Side chains at the interface of a minibinder and RsfS

A tryptophan on a beta strand was the most distinctive residue of this site on the target, the ribosomal silencing factor RsfS. The binder was an 88-residue minibinder. All structures and binding effects described here were computed, not measured.

Target sequence: MNLSKSKKPFSSPEELKELIVFILDKHKANNIVTINISNKSNLAEHLIIASGESSYHVKSLAERIRKEIKPHKKLSIEGLKDGNWVVINCYNILIHIFRPEVREYYQLENLWNSQVHEENEKL

Starting binder sequence: NEEEEVELSEANEAIVAAAKKEFKKLRTLKAKKAFITKFLKKHPQFQSNPARFISVIRLIVYDPKASPKQKEQNKKVGKDFVKAAMAQ

Predicted starting complex, target first:
Amino acid sequence: MNLSKSKKPFSSPEELKELIVFILDKHKANNIVTINISNKSNLAEHLIIASGESSYHVKSLAERIRKEIKPHKKLSIEGLKDGNWVVINCYNILIHIFRPEVREYYQLENLWNSQVHEENEKL
Amino acid sequence: NEEEEVELSEANEAIVAAAKKEFKKLRTLKAKKAFITKFLKKHPQFQSNPARFISVIRLIVYDPKASPKQKEQNKKVGKDFVKAAMAQ
Repeated sequence: MNLSKSKKPFSSPEELKELIVFILDKHKANNIVTINISNKSNLAEHLIIASGESSYHVKSLAERIRKEIKPHKKLSIEGLKDGNWVVINCYNILIHIFRPEVREYYQLENLWNSQVHEENEKL
Repeated sequence: NEEEEVELSEANEAIVAAAKKEFKKLRTLKAKKAFITKFLKKHPQFQSNPARFISVIRLIVYDPKASPKQKEQNKKVGKDFVKAAMAQ
């Protein structure tokens, strides 16, 4: 008999992606972009890129995602100490949270020039 | 098994910092790519997961004070290795 109470805010990789975008938007991340890279990567299906206004904001966004997701799925987080570029991996999703000047420097989303979702315009 | 991997150890931070100093001396795209390839081979611990790999590469190649030519090379190296990591 299954007696567990589900606290899971998502039940699929697509719902997880949508939850992460929701968290980013709720906490005022800027220029949120999602890219489906399933045909171009065995490592991830979804790439999420967003900006924070400061190192503190970038760290806060990352911590909000960690706090919400950690009870349900394993995370890997890098760059939290500096807050200039935080990379998060959860399941088949890669999340990049940048300060604006670092994002401009790399322009990571241009690697896949096609399939940029219109969701990045505020949803 | 482990909860999550968060940030580099002090020993690994020192390794990455030394690599960054050497990378900044290189002047050609070919030399920069070769350096990163050899670095990753010598230090397999930086390939433990995608986030670690991407973070280490960006730490080594990021140089906002480089000349425009060097910045373009550094960006291309960074992008190529990040893309390769994601294509595995």

That tryptophan, target Trp85, lay against helix 4 of the binder, as did target Glu78 and Val87. Binder helix 5 reached target Tyr105, Tyr106, Leu111 and Trp112, while the binder's N-terminal loop ran along the strand bearing target Ile77. Every substitution was made in the binder, and each mutant was compared with the best design so far.

1. Gly78Phe replaced a glycine in helix 5 that had no consistent contact with the target. The mutant's predicted affinity increased, and the substitution was carried forward. The new ring packed against target Trp85, Tyr106 and Leu108, and binder Glu5, Glu7 and Lys75 gained hydrogen bonds to the target backbone. Phenylalanine probably filled a hydrophobic space that glycine, having no side chain, had left empty.

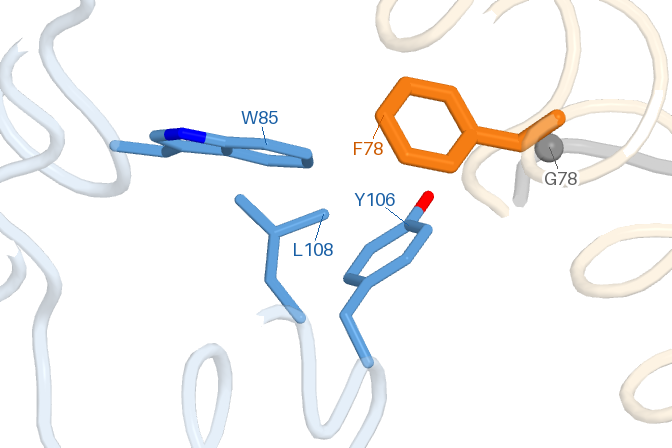
Gly78Phe beside target Trp85, Tyr106 and Leu108, with the old residue in gray, the new side chain in orange and target residues in blue. The close-ups each come from a single predicted structure, whose polar contacts are dashed; the text follows the consensus of the predictions, so the two can differ.

2. Phe78Arg exchanged the ring lying against target Trp85, Tyr106 and Leu108 for a long, positively charged side chain. In the prediction, this seemed highly unfavorable to binding, and Phe78 stayed. The mutant could not be placed reliably on the target, so its contacts were unknown. Burying a charge among nonpolar groups is costly, which may explain the result.

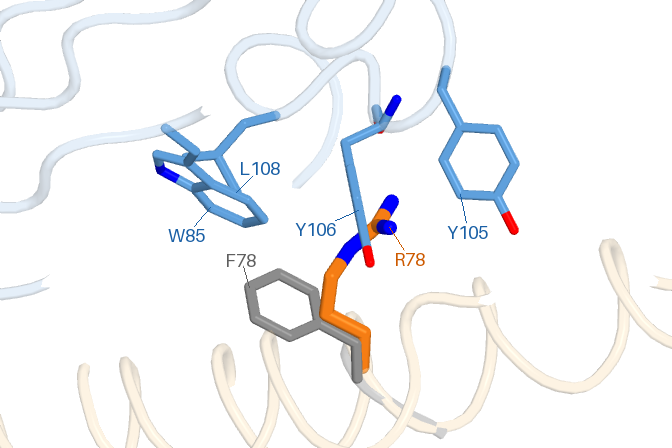
Phe78Arg, overlaid on the earlier design's pose, with target Trp85, Tyr105, Tyr106 and Leu108.

3. Arg58Ile altered a helix 4 residue that rested on target Trp85 and hydrogen-bonded to its backbone. Modelled binding was worse than that of the best design so far, and the mutant was set aside. Isoleucine still touched the tryptophan, but its side chain could not form a hydrogen bond, a likely cause of the decline. Binder Ile54 also lost contact with target Leu94, and binder Lys75 its bond to the backbone of target Tyr105.

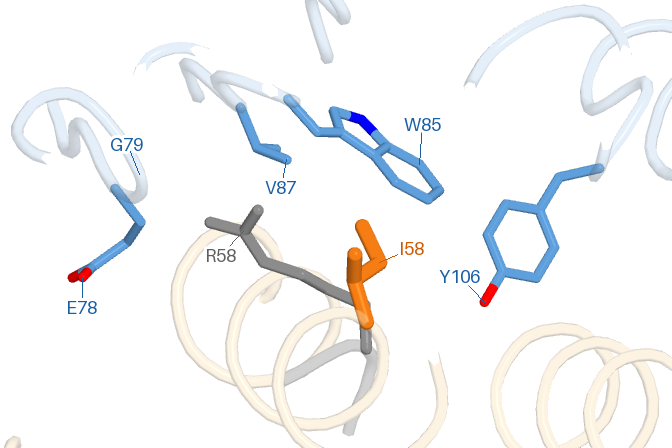
Arg58Ile with target Glu78, Gly79, Trp85, Val87 and Tyr106.

4. Asn49Tyr changed a loop residue that hydrogen-bonded to target Ser76. The upshot was that this mutant was predicted to bind worse, so Asn49 remained. Tyrosine merely leaned on the serine. Binder Glu2 gained a salt bridge with target Lys74, but binder Glu4 lost its bridge with target Arg66, and binder Glu5 its backbone pairing with target Leu75 and Ile77. The bulky ring may have unsettled the N-terminal loop.

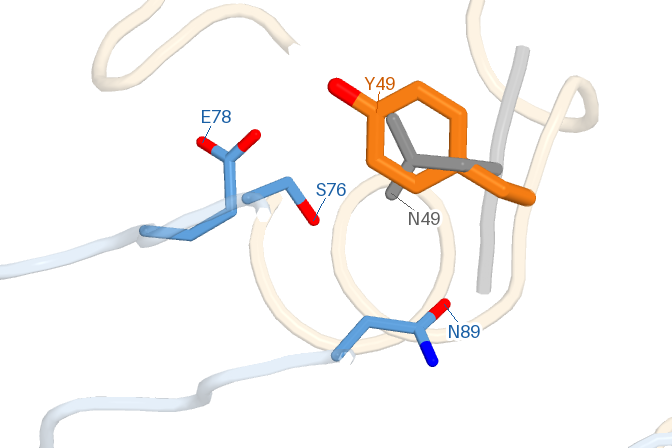
Asn49Tyr with target Ser76, Glu78 and Asn89.

5. Arg58His put a small aromatic ring in place of the arginine that touched target Trp85 and bonded to its backbone. In a word, the computed result was better, and by a wide margin, so His58 was adopted. Histidine packed against both target Trp85 and Tyr106 and hydrogen-bonded to the tyrosine. This combination apparently outweighed the loss of arginine's bond and of other contacts, including that between binder Phe78 and target Leu108.

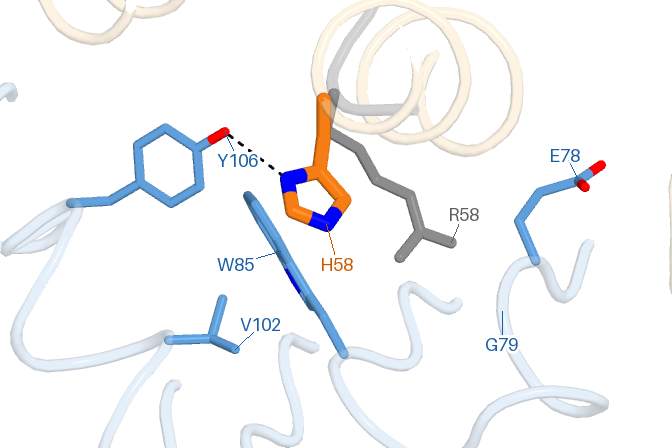
Arg58His with target Glu78, Gly79, Trp85, Val102 and Tyr106.

6. Val82Leu enlarged a helix 5 residue that only grazed target Leu111. The mutant's predicted affinity was maintained, and the design kept valine. Leucine reached target Trp112, while binder Met86 lost its contact with target Leu94. The gain and the loss in hydrophobic packing may have cancelled each other.

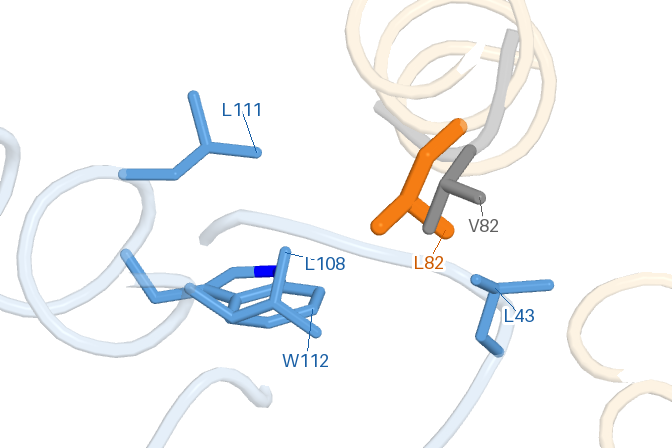
Val82Leu with target Leu43, Leu108, Leu111 and Trp112.

7. Pro50Ser removed a proline at the start of helix 4 that nestled against target Leu43, Asn89 and Leu94. Placed in the best design so far, it seemed strongly unfavorable to modelled binding and was dropped. Serine hydrogen-bonded to target Asn89 and still touched Leu94, but no longer met Leu43. The new polar bond probably could not repay the loss of proline's nonpolar surface and rigidity.

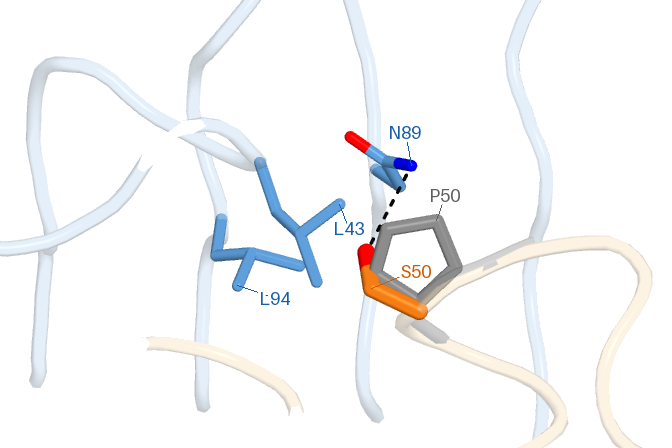
Pro50Ser with target Leu43, Asn89 and Leu94.

8. Arg52Tyr replaced the helix 4 arginine that lay along target Glu78 and formed a salt bridge with it. Predicted binding was far worse than that of the best design so far, and Arg52 was retained. No dependable arrangement of the complex emerged, leaving no new contacts to inspect. A neutral tyrosine cannot make a salt bridge, so the missing charge was a plausible cause.

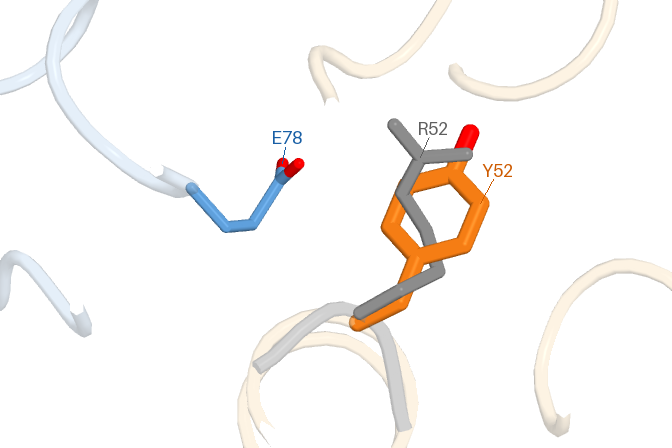
Arg52Tyr with target Glu78.

9. Arg52Gln swapped the same partner of target Glu78 for a flexible, polar, uncharged residue. What it came down to was much weaker predicted binding, and the mutant was discarded. Glutamine still lay against the glutamate and even hydrogen-bonded to it. Since contact survived while the salt bridge did not, the position appeared to depend on positive charge.

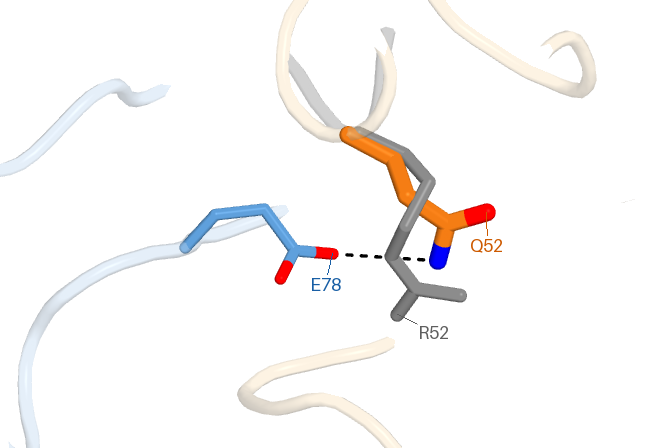
Arg52Gln with target Glu78.

10. Val6Lys changed a residue of the N-terminal loop that sat against target Arg66 and Ile77. Summed up briefly, the prediction was far worse, and Val6 stayed. Lysine found no lasting contact, and binder Glu5 and Glu7 lost hydrogen bonds to the backbone of target Ile77 and Gly79, respectively. Valine favors an extended backbone and probably steadied the loop along the strand, whereas lysine may have been repelled by target Arg66.

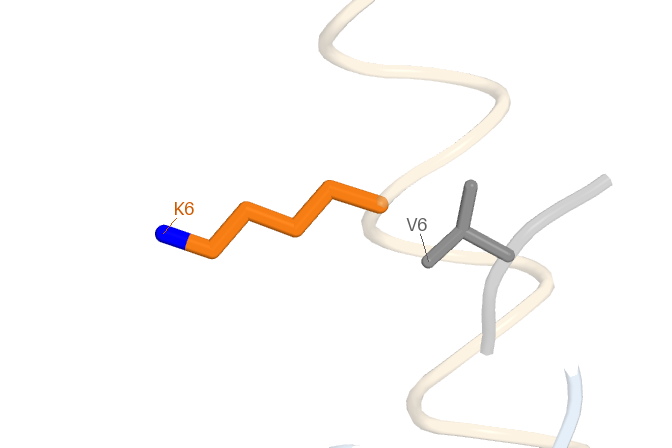
Val6Lys, with the old binder overlaid on the new pose and no target residue near enough to be drawn.

11. His58Lys put a flexible, charged chain in place of the ring that touched target Trp85 and Tyr106 and hydrogen-bonded to the latter. The mutant's computed affinity decreased sharply, so histidine was kept. Lysine behaved much as arginine had, resting on target Trp85 and bonding to its backbone without engaging Tyr106. Losing the tyrosine was the likely cost, and contacts gained by binder Ala51, Ile54 and Lys75 did not offset it.

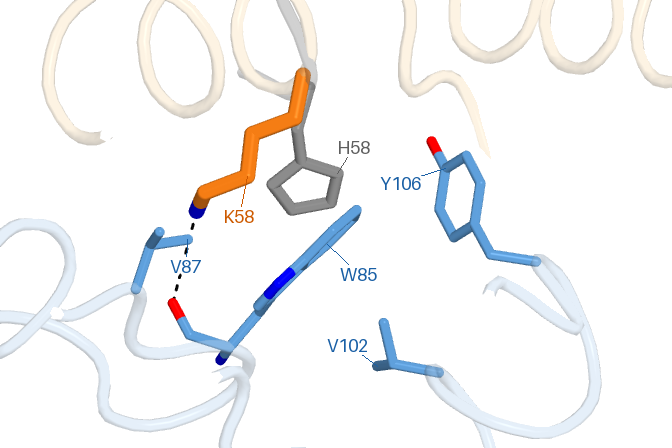
His58Lys with target Trp85, Val87, Val102 and Tyr106.

12. Ala85Tyr placed a large ring near the end of binder helix 5, where alanine had scarcely reached target Leu43. The substitution seemed favorable to predicted binding and was carried forward. Tyrosine packed against that leucine, with no change seen in other contacts. It probably covered nonpolar surface on the target loop that a methyl group was too short to bury.

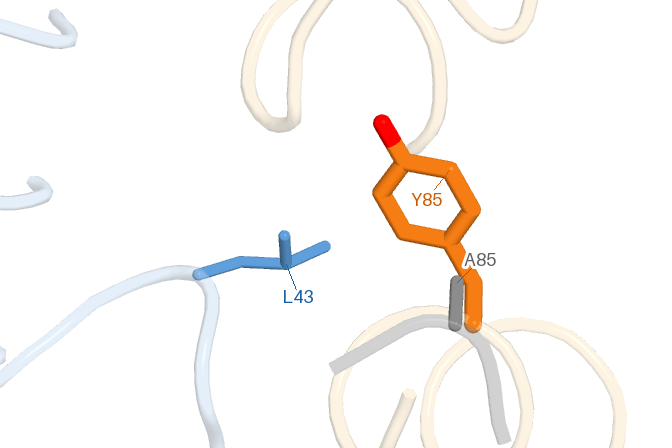
Ala85Tyr with target Leu43.

13. His58Phe substituted a purely hydrocarbon ring for the histidine that met target Trp85 and Tyr106 and hydrogen-bonded to the tyrosine. Modelled binding was much worse than that of the best design so far, and His58 remained. Phenylalanine touched both aromatic residues and added target Val102, but the hydrogen bond was gone. Taken with arginine, isoleucine and lysine, this suggested that the position favored a compact ring that could also bond to target Tyr106.

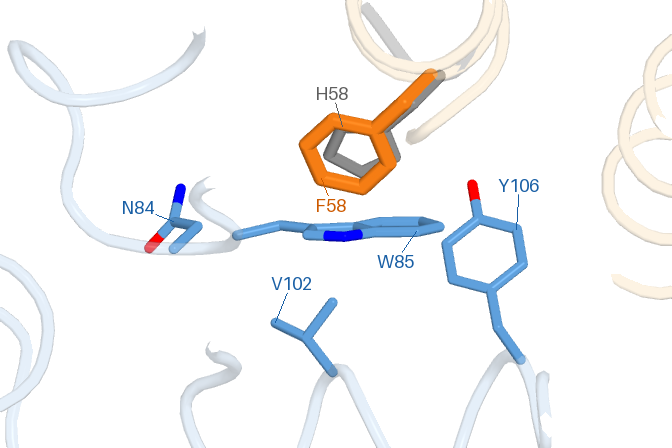
His58Phe with target Asn84, Trp85, Val102 and Tyr106.

14. Glu3Trp altered a residue near the binder's N terminus that only brushed target Lys74 and Leu75. On balance, the mutant was expected to bind about the same, and it was not adopted. Tryptophan lay against target His72, Lys73 and Lys74, and its backbone hydrogen-bonded to that of target Leu75. These additions brought no evident benefit, perhaps because ordering a chain end cost as much as it returned.

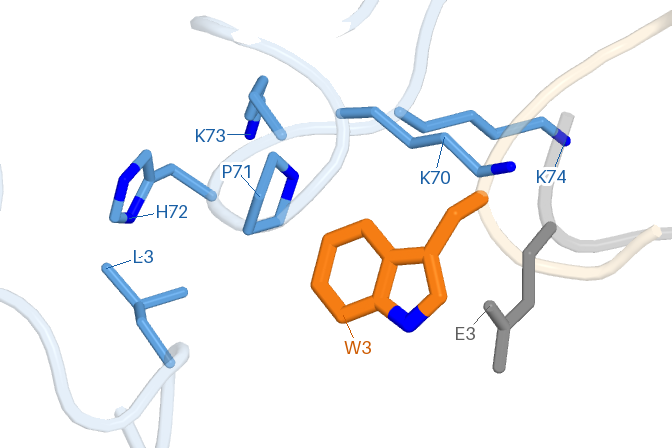
Glu3Trp with target Lys70, Pro71, His72, Lys73 and Lys74.

15. Lys79Phe replaced a helix 5 lysine that hydrogen-bonded to the backbone of target Tyr106 and touched target Leu111. In a word, the predicted effect was neutral, and lysine stayed. Phenylalanine gave up the hydrogen bond but packed against both residues. The extra nonpolar contact may have made up for the polar one, so that either chemistry served here.

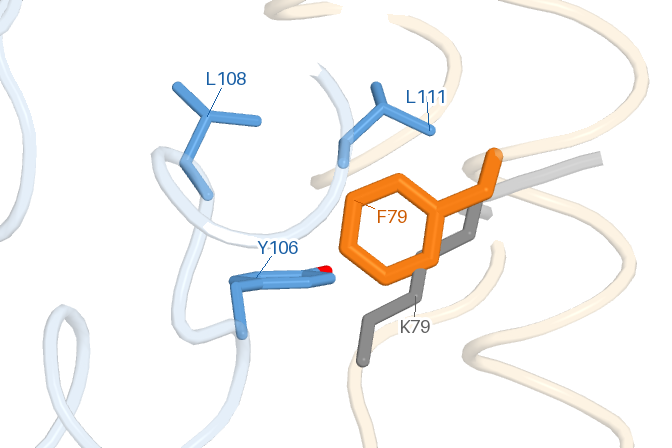
Lys79Phe with target Tyr106, Leu108 and Leu111.

16. Glu3Arg reversed the charge of the residue that lightly touched target Lys74 and Leu75. The mutant's modelled affinity was essentially unchanged, and Glu3 was retained. Arginine rested on target Pro71, bonded to the backbone of target His72, and paired its own backbone with that of target Leu75. With acidic, aromatic and basic residues faring alike, this side chain probably contributed little.

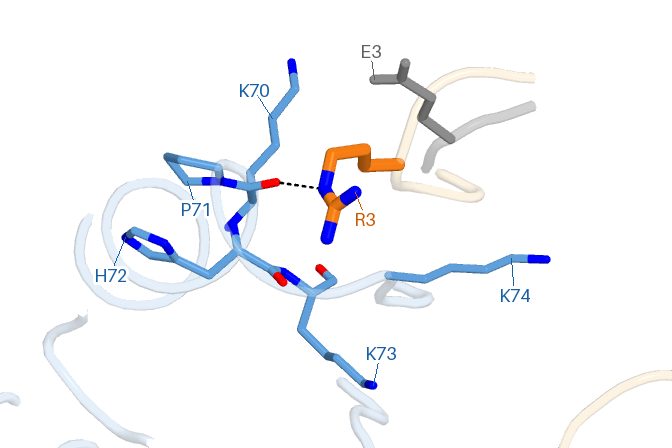
Glu3Arg with target Lys70, Pro71, His72, Lys73 and Lys74.

17. Met86Tyr changed a helix 5 residue that sat among target Ser41, Leu43, Leu94 and Trp112, with a backbone hydrogen bond to the serine. It appeared unfavorable to computed binding, and methionine was kept. Tyrosine preserved those contacts and added target Ile37, but binder Pro50 lost target Leu43, and binder Gln88 lost its hydrogen bond to target Asn42. The rigid ring may have displaced its neighbors where flexible methionine had fitted among them.

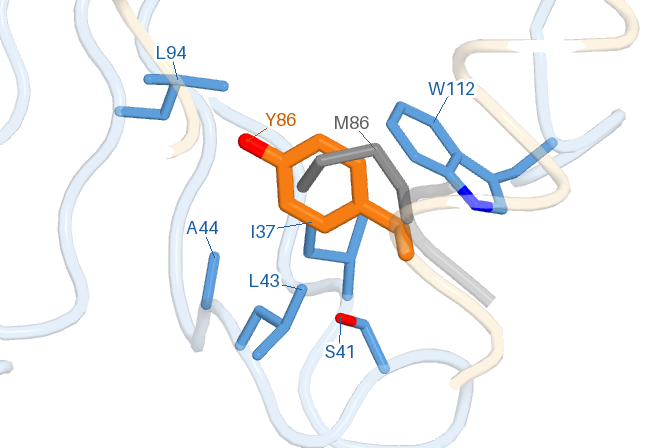
Met86Tyr with target Ile37, Ser41, Leu43, Ala44, Leu94 and Trp112.

18. Arg52Tyr was made again, now in a binder carrying Tyr85, and once more removed the salt-bridge partner of target Glu78. Predicted binding was far worse than that of the best design so far, and arginine stayed. This time tyrosine could be seen against the glutamate, with no charge pairing. Binder Glu4 also lost its salt bridge with target Arg66, and binder Glu5 its backbone bonds with target Leu75 and Ile77. As with glutamine, the lost charge was the likeliest cause.

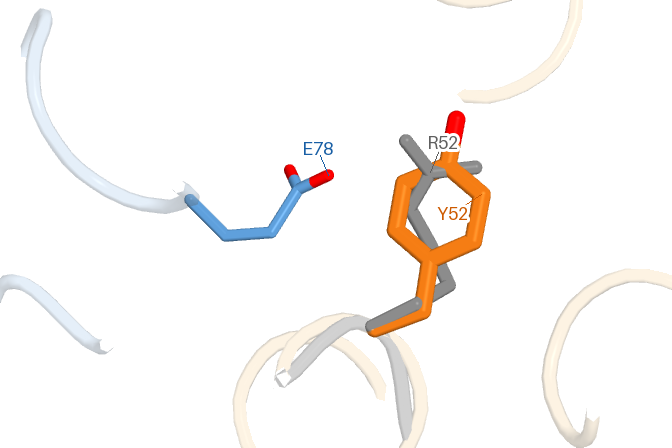
Arg52Tyr with target Glu78.

The best design overall carried Gly78Phe, Arg58His and Ala85Tyr. It was predicted to bind far better than the starting design, and its interface was modelled with confidence.

Final binder sequence: NEEEEVELSEANEAIVAAAKKEFKKLRTLKAKKAFITKFLKKHPQFQSNPARFISVIHLIVYDPKASPKQKEQNKKVFKDFVKAYMAQ

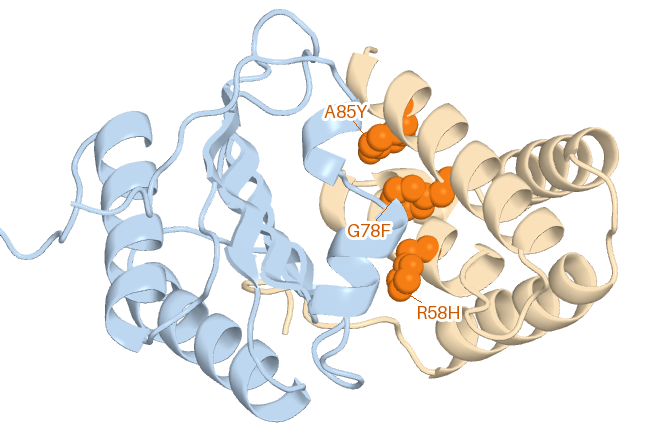
The final complex, with the target in pale blue, the binder in pale orange and the side chains that differ from the start as orange spheres.

Against this target, the predictions favored a binder that met target Trp85 and Tyr106 with a hydrophobic ring at binder position 78 and a hydrogen-bonding histidine at position 58. They favored arginine at binder position 52, opposite target Glu78. Around target Leu43, they preferred close packing from binder Pro50, Tyr85 and a flexible Met86. Along the strand bearing target Ser76 and Ile77, they favored backbone pairing with the binder's N-terminal loop, apparently supported by binder Val6 and a small, polar Asn49. Binder positions 3, 79 and 82 tolerated the alternatives tried, without gain.

The changes to avoid in the binder, by the same predictions, were a positive charge in place of the nonpolar side chains at 6 and 78, a neutral residue at 52, serine at 50, tyrosine at 49 or 86, and any side chain at 58 that gave up the hydrogen bond to target Tyr106.